Substitutions in an antibody Fv against a DUF2442 protein

The target is a DUF2442 domain-containing protein from the Terrabacteria group.

Target sequence: MLQPKLVRVEAIFPLTLRLYYETGEVKLFGVTPYATGSWFGELKDEAYFKSVRLLPGGVGSEWNNGQDISPHELYERSVPA

Starting Fv, numbered sequentially along each chain: VH: EVQLVESGGGLVQPGGSLRLSCAASGLTVSSGGMRWVRQAPGKGLEWVSLIYYSGRTYYADSVKGRFIISRHNSKNILYLQMNSLRAEDTAVYFCARGHSMGSLDVWGQGTAVTVSA VL: DIQLTQSPSFLSASVGDRVTITCRASQGISIFLAWYQQKPGRAPKLLIYAADSLESGVPSRFSGSGSGTVFTLTISSLQPEDFATYYCQQGDDPRITFGQGTKLEIK

Here is the predicted structure of the unmutated complex.
């Protein structure tokens, strides 16, 4: 299933992504449930969390050390802003 | 509609080289972590290599220094250059994309590599 | 490296049975465990990620559970098309590792 193209990602406090879609939709995705363990637990650091970037072509997001969340998961588990 | 297709496998003698290609459609090879995973005949899955969007690379210890993962973004192709091949490198090689918290959601059908004298 | 051990390595069951496969990690990996199905001559197919999240298009008879070091894949009512080998995979390190596999045969 295809989701709309992601055009902008913002990190906002606490551990939340604001997602802007090509459709004009703006959605909020809570990262807290995933910020655990050895690798994704690094996301708990808010300064590090701000390193998130939009992947080319709007196909998701990635943090500096490679943590990623799929475009499907971002769209399906986010709520309208 | 999303597809990964591997090619370049074949029969090679020990010490030889091969370059595997993974052509992507419906996704961009630069759009997330791309990986090579191999499976020896009758055996389980073994991760081989990873390239992130940033271009940073990782290798399994068994292939480090011999294999080179790379990509050509405008051609939308992922590569695995395999040098100094050994019999234990005999396997089907899959390329795969990972967007889901360390999981691999898209896989190619694989290309077979046989290393024997 | 994080070692994953699956049990059982081989399982035979009848259509309609409830089947459970266990994966044990050599160290805590939080929720970062995925399950794959692989049929002979085919690529692996992702079933479950993040321990219990069902991948899109996967039948609801598949479910996952666990955290830390012990995880399970359950098929609630086995179907003929579920004959395959199943692998667990940890994603708590960029250098991912797989379990040795569980071969499921249908009686």
């Amino acid at each position: 299933m295809l989701q709309p193209k992601l055009v902008r990602v913002e990190a906002i406090f606490p551990l939340t992504l604001r997602l802007y879609y090509e459709t004009g939709e703006v959605k909020l995705f809570g990262v807290t449930p995933y910020a655990t363990g050895s690798w994704f637990g690094e996301l708990k650091d808010e300064a590090y969390f701000k390193s998130v970037r939009l992947l080319p072509g709007g196909v998701g997001s990635e943090w500096n050390n490679g943590q990623d969340i799929s475009p499907h998961e971002l769209y399906e588990r986010s709520v309208p802003a | 509609e999303v597809q990964l297709v591997e090619s370049g496998g074949g029969l090679v003698q020990p010490g030889g080289s091969l370059r595997l290609s993974c052509a992507a459609s419906g996704l961009t090879v630069s759009s997330g972590g791309m990986r090579w995973v191999r499976q020896a005949p009758g055996k389980g899955l073994e991760w081989v290599s990873l390239i992130y969007y940033s271009g940073r690379t990782y290798y399994a210890d068994s292939v480090k220094g011999r294999f080179i993962i790379s990509r050509h973004n405008s051609k939308n192709i992922l590569y695995l250059q395999m040098n100094s091949l050994r019999a234990e490198d005999t396997a089907v090689y899959f390329c795969a994309r990972g967007h889901s918290m360390g999981s691999l959601d898209v896989w190619g059908q694989g290309t077979a590599v046989t290393v024997s004298a | 490296d994080i070692q994953l051990t699956q049990s059982p390595s081989f399982l035979s069951a009848s259509v309609g049975d409830r089947v459970t496969i266990t994966c044990r990690a050599s160290q805590g990996i939080s929720i970062f465990l995925a399950w794959y199905q692989q049929k002979p001559g085919r690529a692996p197919k992702l079933l479950i990620y993040a321990a219990d999240s069902l991948e899109s298009g996967v039948p609801s008879r598949f479910s996952g559970s666990g955290s830390g070091t012990v995880f399970t894949l359950t098929i609630s009512s086995l179907q003929p098309e579920d004959f395959a080998t199943y692998y667990c995979q940890q994603g708590d390190d960029p250098r991912i590792t797989f379990g040795q596999g569980t071969k499921l045969e249908i009686k």

All structures and binding effects described here are computed rather than measured.

Step 1 combines VL S30->Q and VL P94->W. In CDR-L1, S30 hydrogen-bonds to target T36, while P94 in CDR-L3 rests against target W39. Consider this pair, which is predicted to worsen binding. No reliable placement of the Fv emerges. Either larger side chain might crowd the target, and the starting design remains the running best.

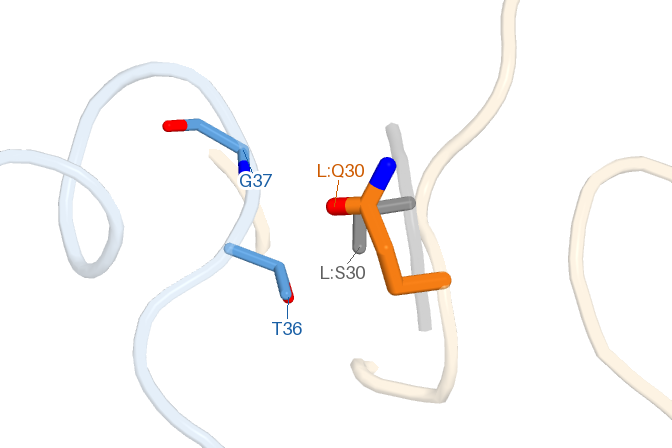
VL S30->Q near target T36 and G37, with the old side chain gray, the new one orange and target residues blue. Dashes in these pictures mark polar contacts in a single prediction; the discussion ignores those that don't recur across predictions.

Step 2 makes VH S30->W and VL D92->H. The serine grazes target P56, and the aspartate lies against target G37 and S38, hydrogen-bonding to S38. Assuming the binder acquires both, the complex is expected to be less stable. Its arrangement is uncertain, so neither added bulk nor lost hydrogen bonds can be singled out. The pair is dropped.

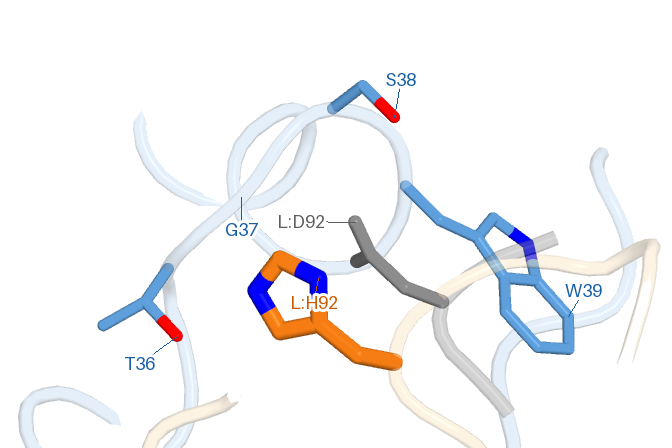
VL D92->H near target T36, G37, S38 and W39.

Step 3 introduces VH R35->N and VH S54->N. The arginine only brushes target W39, and the serine target R53 and E62. Should these be adopted, the target is predicted to be held more weakly. The binding geometry is unresolved, and such faint original contacts do not explain the loss. Neither is kept.

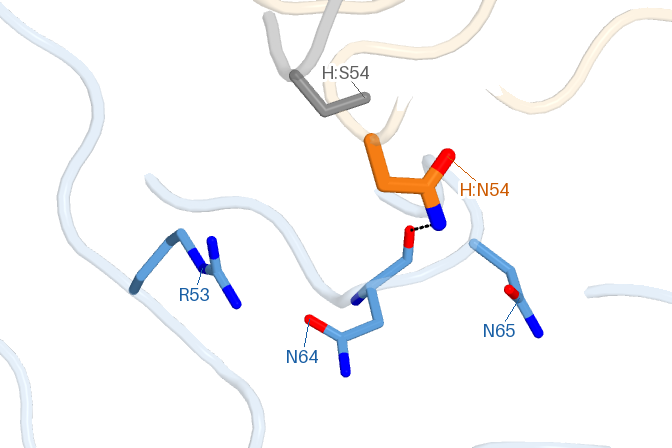
VH S54->N near target R53, N64 and N65.

Step 4 changes two aromatics, through VL F32->I and VL Y49->D. F32 packs against target T36 and F40, and the framework residue Y49 hydrogen-bonds to target E73. The mutant is expected to bind about as avidly as the running best. Isoleucine retains only T36, and aspartate makes no lasting contact. The Fv shifts, bringing VH Y52 and Y53 against other target residues, which may compensate. The running best stands.

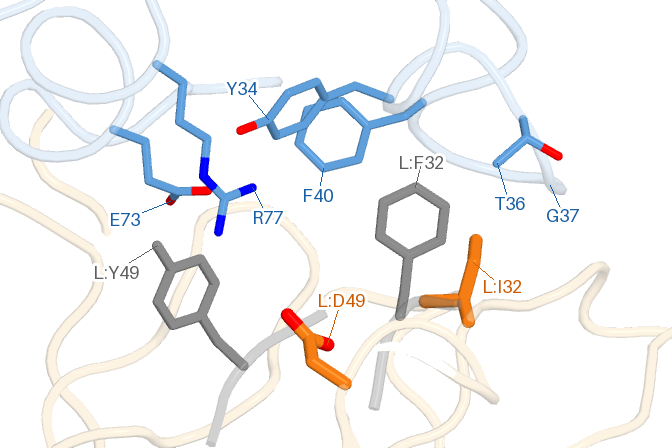
VL F32->I and VL Y49->D near target Y34, T36, G37, F40, E73 and R77.

Step 5 is VL S53->T, at a CDR-L2 serine that hydrogen-bonds to target R77. Our model suggests that this hardly affects recognition. Threonine merely skims target E73 and R77, so the lost bond appears dispensable. The substitution is not retained.

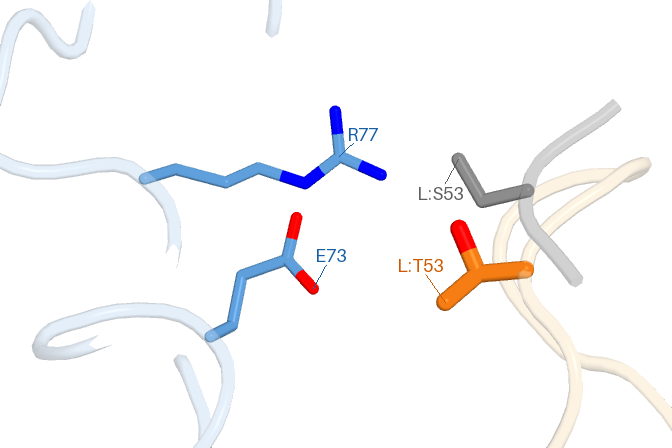
VL S53->T near target E73 and R77.

Step 6 pairs VH S31->Y with VH Y53->F. S31 touches target V59, and Y53 lies across target R53, L55 and P56. Consider this combination, which is predicted to leave binding much as it is. The new tyrosine meets P56, while phenylalanine keeps L55 and P56, loses R53 and bonds through its backbone to target E62. This largely nonpolar patch seems to accept either ring at VH 53. The running best is unchanged.

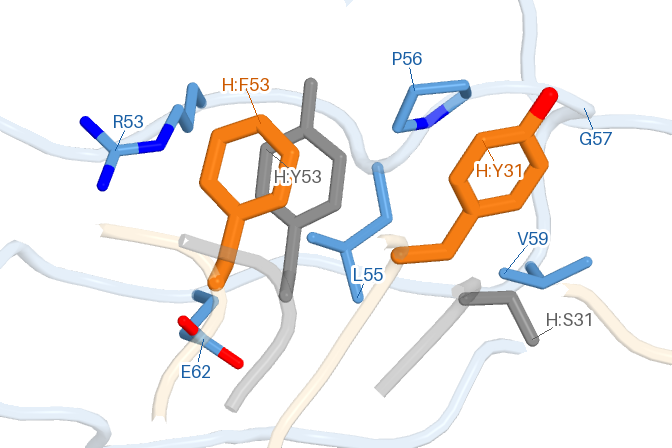
VH Y53->F and VH S31->Y near target R53, L55, P56, G57, V59 and E62.

Step 7 makes VH S31->I and VH R35->T, replacing the serine against target V59 and the arginine near target W39. Assuming the binder acquires both, the complex is expected to be far less stable. No dependable binding mode is found, and the pair is discarded. As in step 3, R35 is replaced, hinting that it supports the Fv's own structure, although its companion could be responsible.

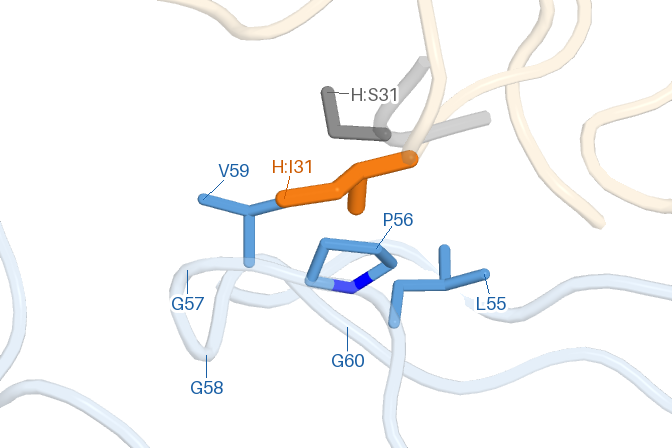
VH S31->I, overlaid on the earlier design's pose, near target L55, P56, G57, G58, V59 and G60.

Step 8 combines VH R56->G and VL S56->H. The CDR-H2 arginine grazes target N65, and the CDR-L2 serine has no persistent contact. Should both be adopted, the target is predicted to be held more tightly. Glycine makes no steady contact and histidine only brushes target L2. Elsewhere, VH Y52 leaves target W39, but the backbones of VH G33 and Y53 bond to target E62, and VH S54 bonds to the backbone of target N64. The gain may therefore come from better seating of the VH loops. This variant becomes the running best.

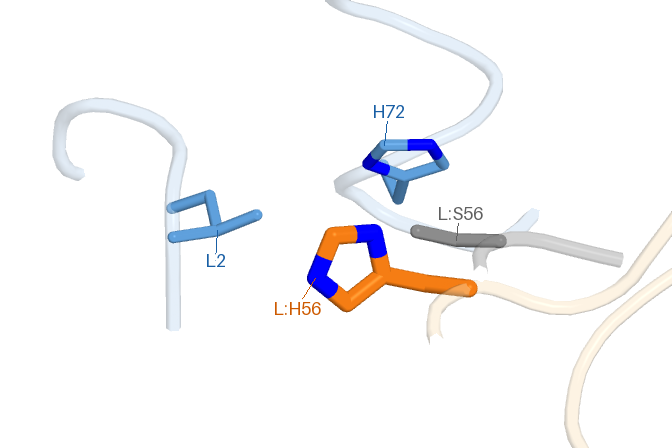
VL S56->H near target L2 and H72.

Step 9 is VH G33->Y, at the CDR-H1 glycine whose backbone bonds to target E62. The mutant is expected to bind far less avidly than the running best. Tyrosine packs against target D68, but the bonds from VH S54 to target N64 and from VH H99 to target S70 disappear. The ring probably prevents close approach, and glycine stays.

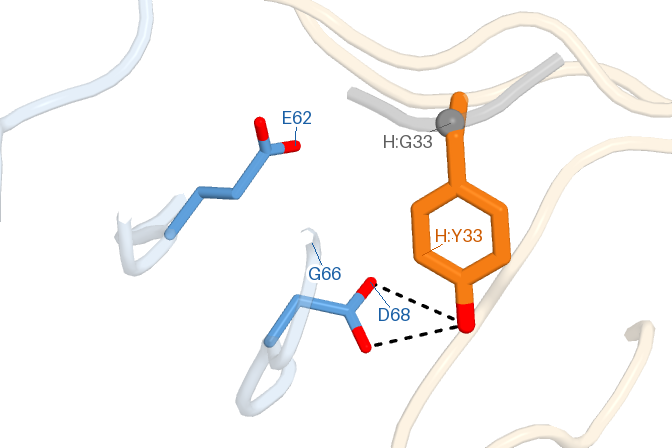
VH G33->Y near target E62, G66 and D68.

Step 10 makes VH G32->L and VL H56->Y. The glycine lightly touches target L55 and E62, and the histidine target L2. Our model suggests that the pair hinders recognition. Leucine reaches target V59 and tyrosine bonds to the backbone of target M1, yet VH G33 loses target E62 and CDR-H3 loses contacts with target I69 and S70. Bulk in CDR-H1 may again disturb the fit, though it is not tested alone. Both are dropped.

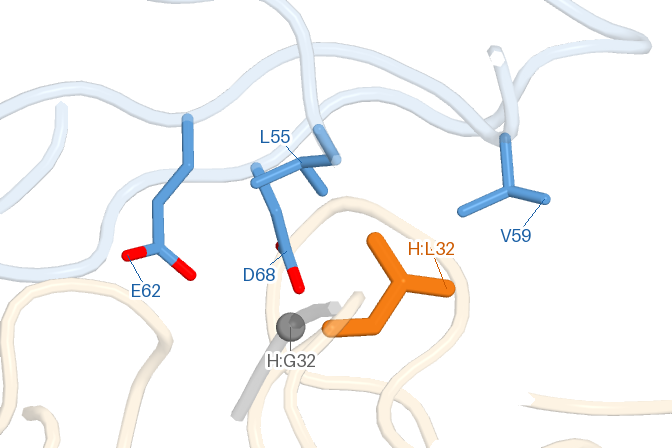
VH G32->L near target L55, V59, E62 and D68.

Step 11 is VH S100->V. This CDR-H3 serine packs against target I69 and S70 and hydrogen-bonds to the S70 backbone. Consider this substitution, which is predicted to worsen binding greatly. Valine retains only I69, and backbone bonds from VH M101 to target D68 and from VH G33 to target E62 are lost. A branched side chain lacking a hydroxyl seems poorly suited to this polar site, so serine stays.

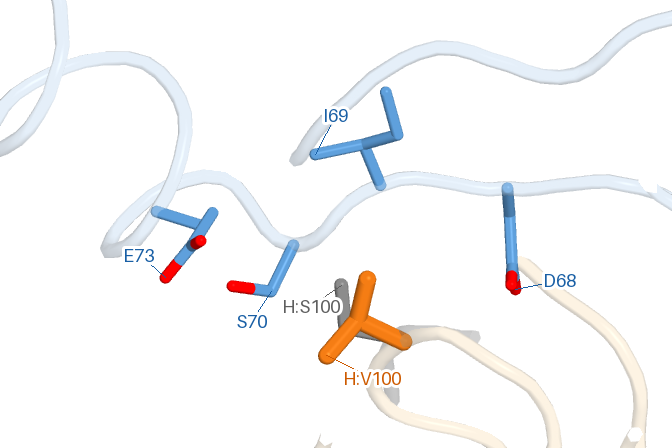
VH S100->V near target D68, I69, S70 and E73.

Step 12 couples VH S100->T, at that same serine beside target I69 and S70, with VL F32->W, at the ring against target T36 and F40. Assuming the binder acquires both, the complex is expected to be about as stable as before. Threonine only skims target D68 and S70, and the backbone bonds lost with valine are lost again. Tryptophan adds target Y34 and a bond to the T36 backbone, perhaps offsetting a cost of branching at VH 100. Neither is carried forward.

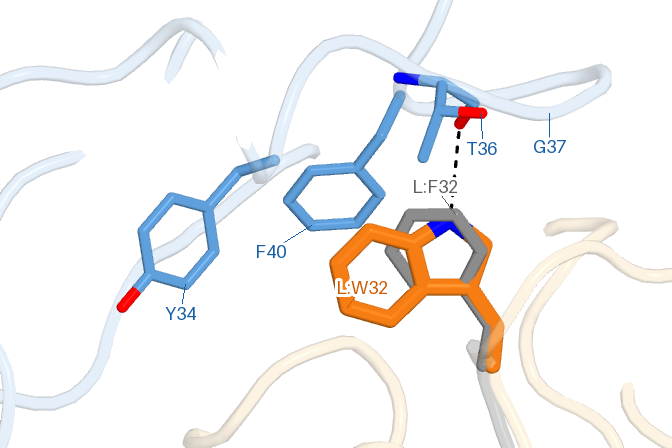
VL F32->W near target Y34, T36, G37 and F40.

Step 13 makes VH R35->S and VH H99->N. The arginine brushes target W39, and the histidine lies against target S70, their backbones hydrogen-bonded. Should both be adopted, the target is predicted to be held far more weakly. The Fv cannot be placed with confidence, and the pair is discarded. Every variant lacking R35 has fared badly, though each carries another substitution.

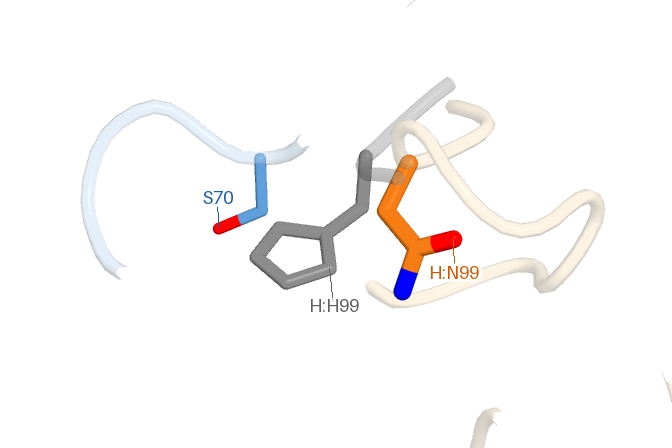
VH H99->N near target S70.

Step 14 is VH M101->W. This CDR-H3 methionine packs against target Y34 and F40, and its backbone bonds to target D68. The mutant is expected to bind far more avidly than the running best. Tryptophan keeps Y34 and F40, adds target F29 and I69, and hydrogen-bonds to target E73. Its broad indole probably fills this hydrophobic pocket more completely while offering an NH to the carboxylate. The variant becomes the running best.

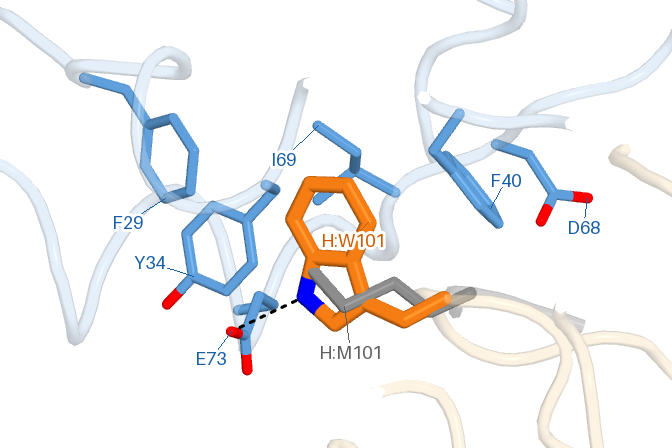
VH M101->W near target F29, Y34, F40, D68, I69 and E73.

Step 15 is the reversion VH G56->R, at a glycine with no lasting target contact. Our model suggests that it hinders recognition. Arginine bonds to the backbone of target N64, but VH Y52 returns to target W39, and VH G33 and Y53 lose their backbone bonds to target D68 and E62, respectively. Glycine apparently lets these loops settle better, which supports a role for it in step 8. It is retained.

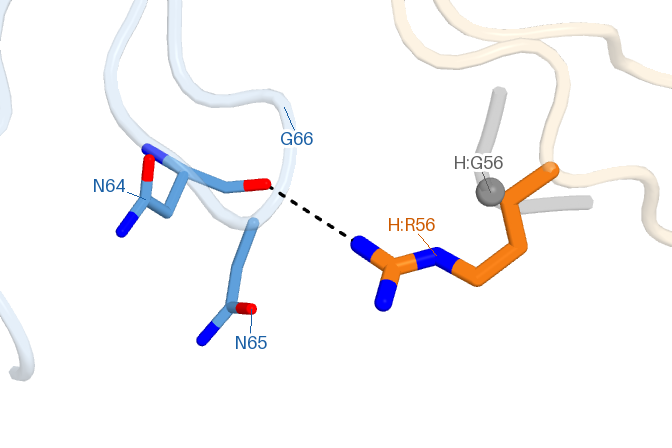
VH G56->R near target N64, N65 and G66.

Step 16 combines VH Y52->V and VL S53->R. The tyrosine packs against target E62, N65 and G66, and the serine bonds to target R77. Consider this pair, which is predicted to improve binding. Valine keeps N65 and G66, while VH G33 and S54 regain bonds to target E62 and N64 that step 14 had cost. Arginine forms a salt bridge with target E73 and a hydrogen bond with target Y34, despite approaching the like-charged R77. Closer seating, the new charge pair or both may account for the gain. Both substitutions are kept.

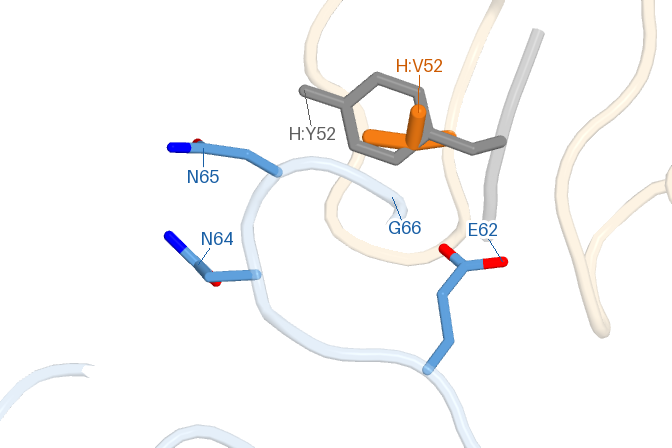
VH Y52->V near target E62, N64, N65 and G66.

The overall best carries VH Y52->V, R56->G and M101->W with VL S53->R and S56->H. It is predicted to bind far better than the starting design, through a confidently modelled interface.

Final Fv: VH: EVQLVESGGGLVQPGGSLRLSCAASGLTVSSGGMRWVRQAPGKGLEWVSLIVYSGGTYYADSVKGRFIISRHNSKNILYLQMNSLRAEDTAVYFCARGHSWGSLDVWGQGTAVTVSA VL: DIQLTQSPSFLSASVGDRVTITCRASQGISIFLAWYQQKPGRAPKLLIYAADRLEHGVPSRFSGSGSGTVFTLTISSLQPEDFATYYCQQGDDPRITFGQGTKLEIK

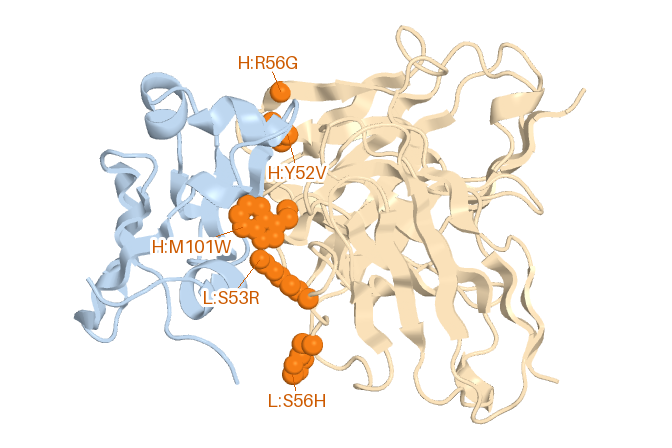
The whole final complex, with the target pale blue, the binder pale orange and side chains that differ from the start shown as orange spheres.

For this target, the predictions most clearly favor tryptophan at VH 101, set among target F29, Y34, F40 and I69 and bonded to E73. They also favor serine at VH 100 beside target S70, and glycine at VH 33 and VH 56, which appears to let the loops bond along target E62 to D68. An aromatic at VH 53 covers target L55 and P56. Valine at VH 52 and arginine at VL 53, the latter pairing with target E73, are favored together. VL F32, Y49, D92 and P94 complete the interface, although the first two can be replaced together at little predicted cost.

The predictions argue against a bulky ring at VH 33, valine at VH 100 and arginine at VH 56. Less certainly, because these changes occur only in pairs, they discourage enlarging VH G32 or replacing VH R35, VH H99, VL S30, VL D92 or VL P94. Added contacts appear most useful when the surrounding loops can still sit close to the target.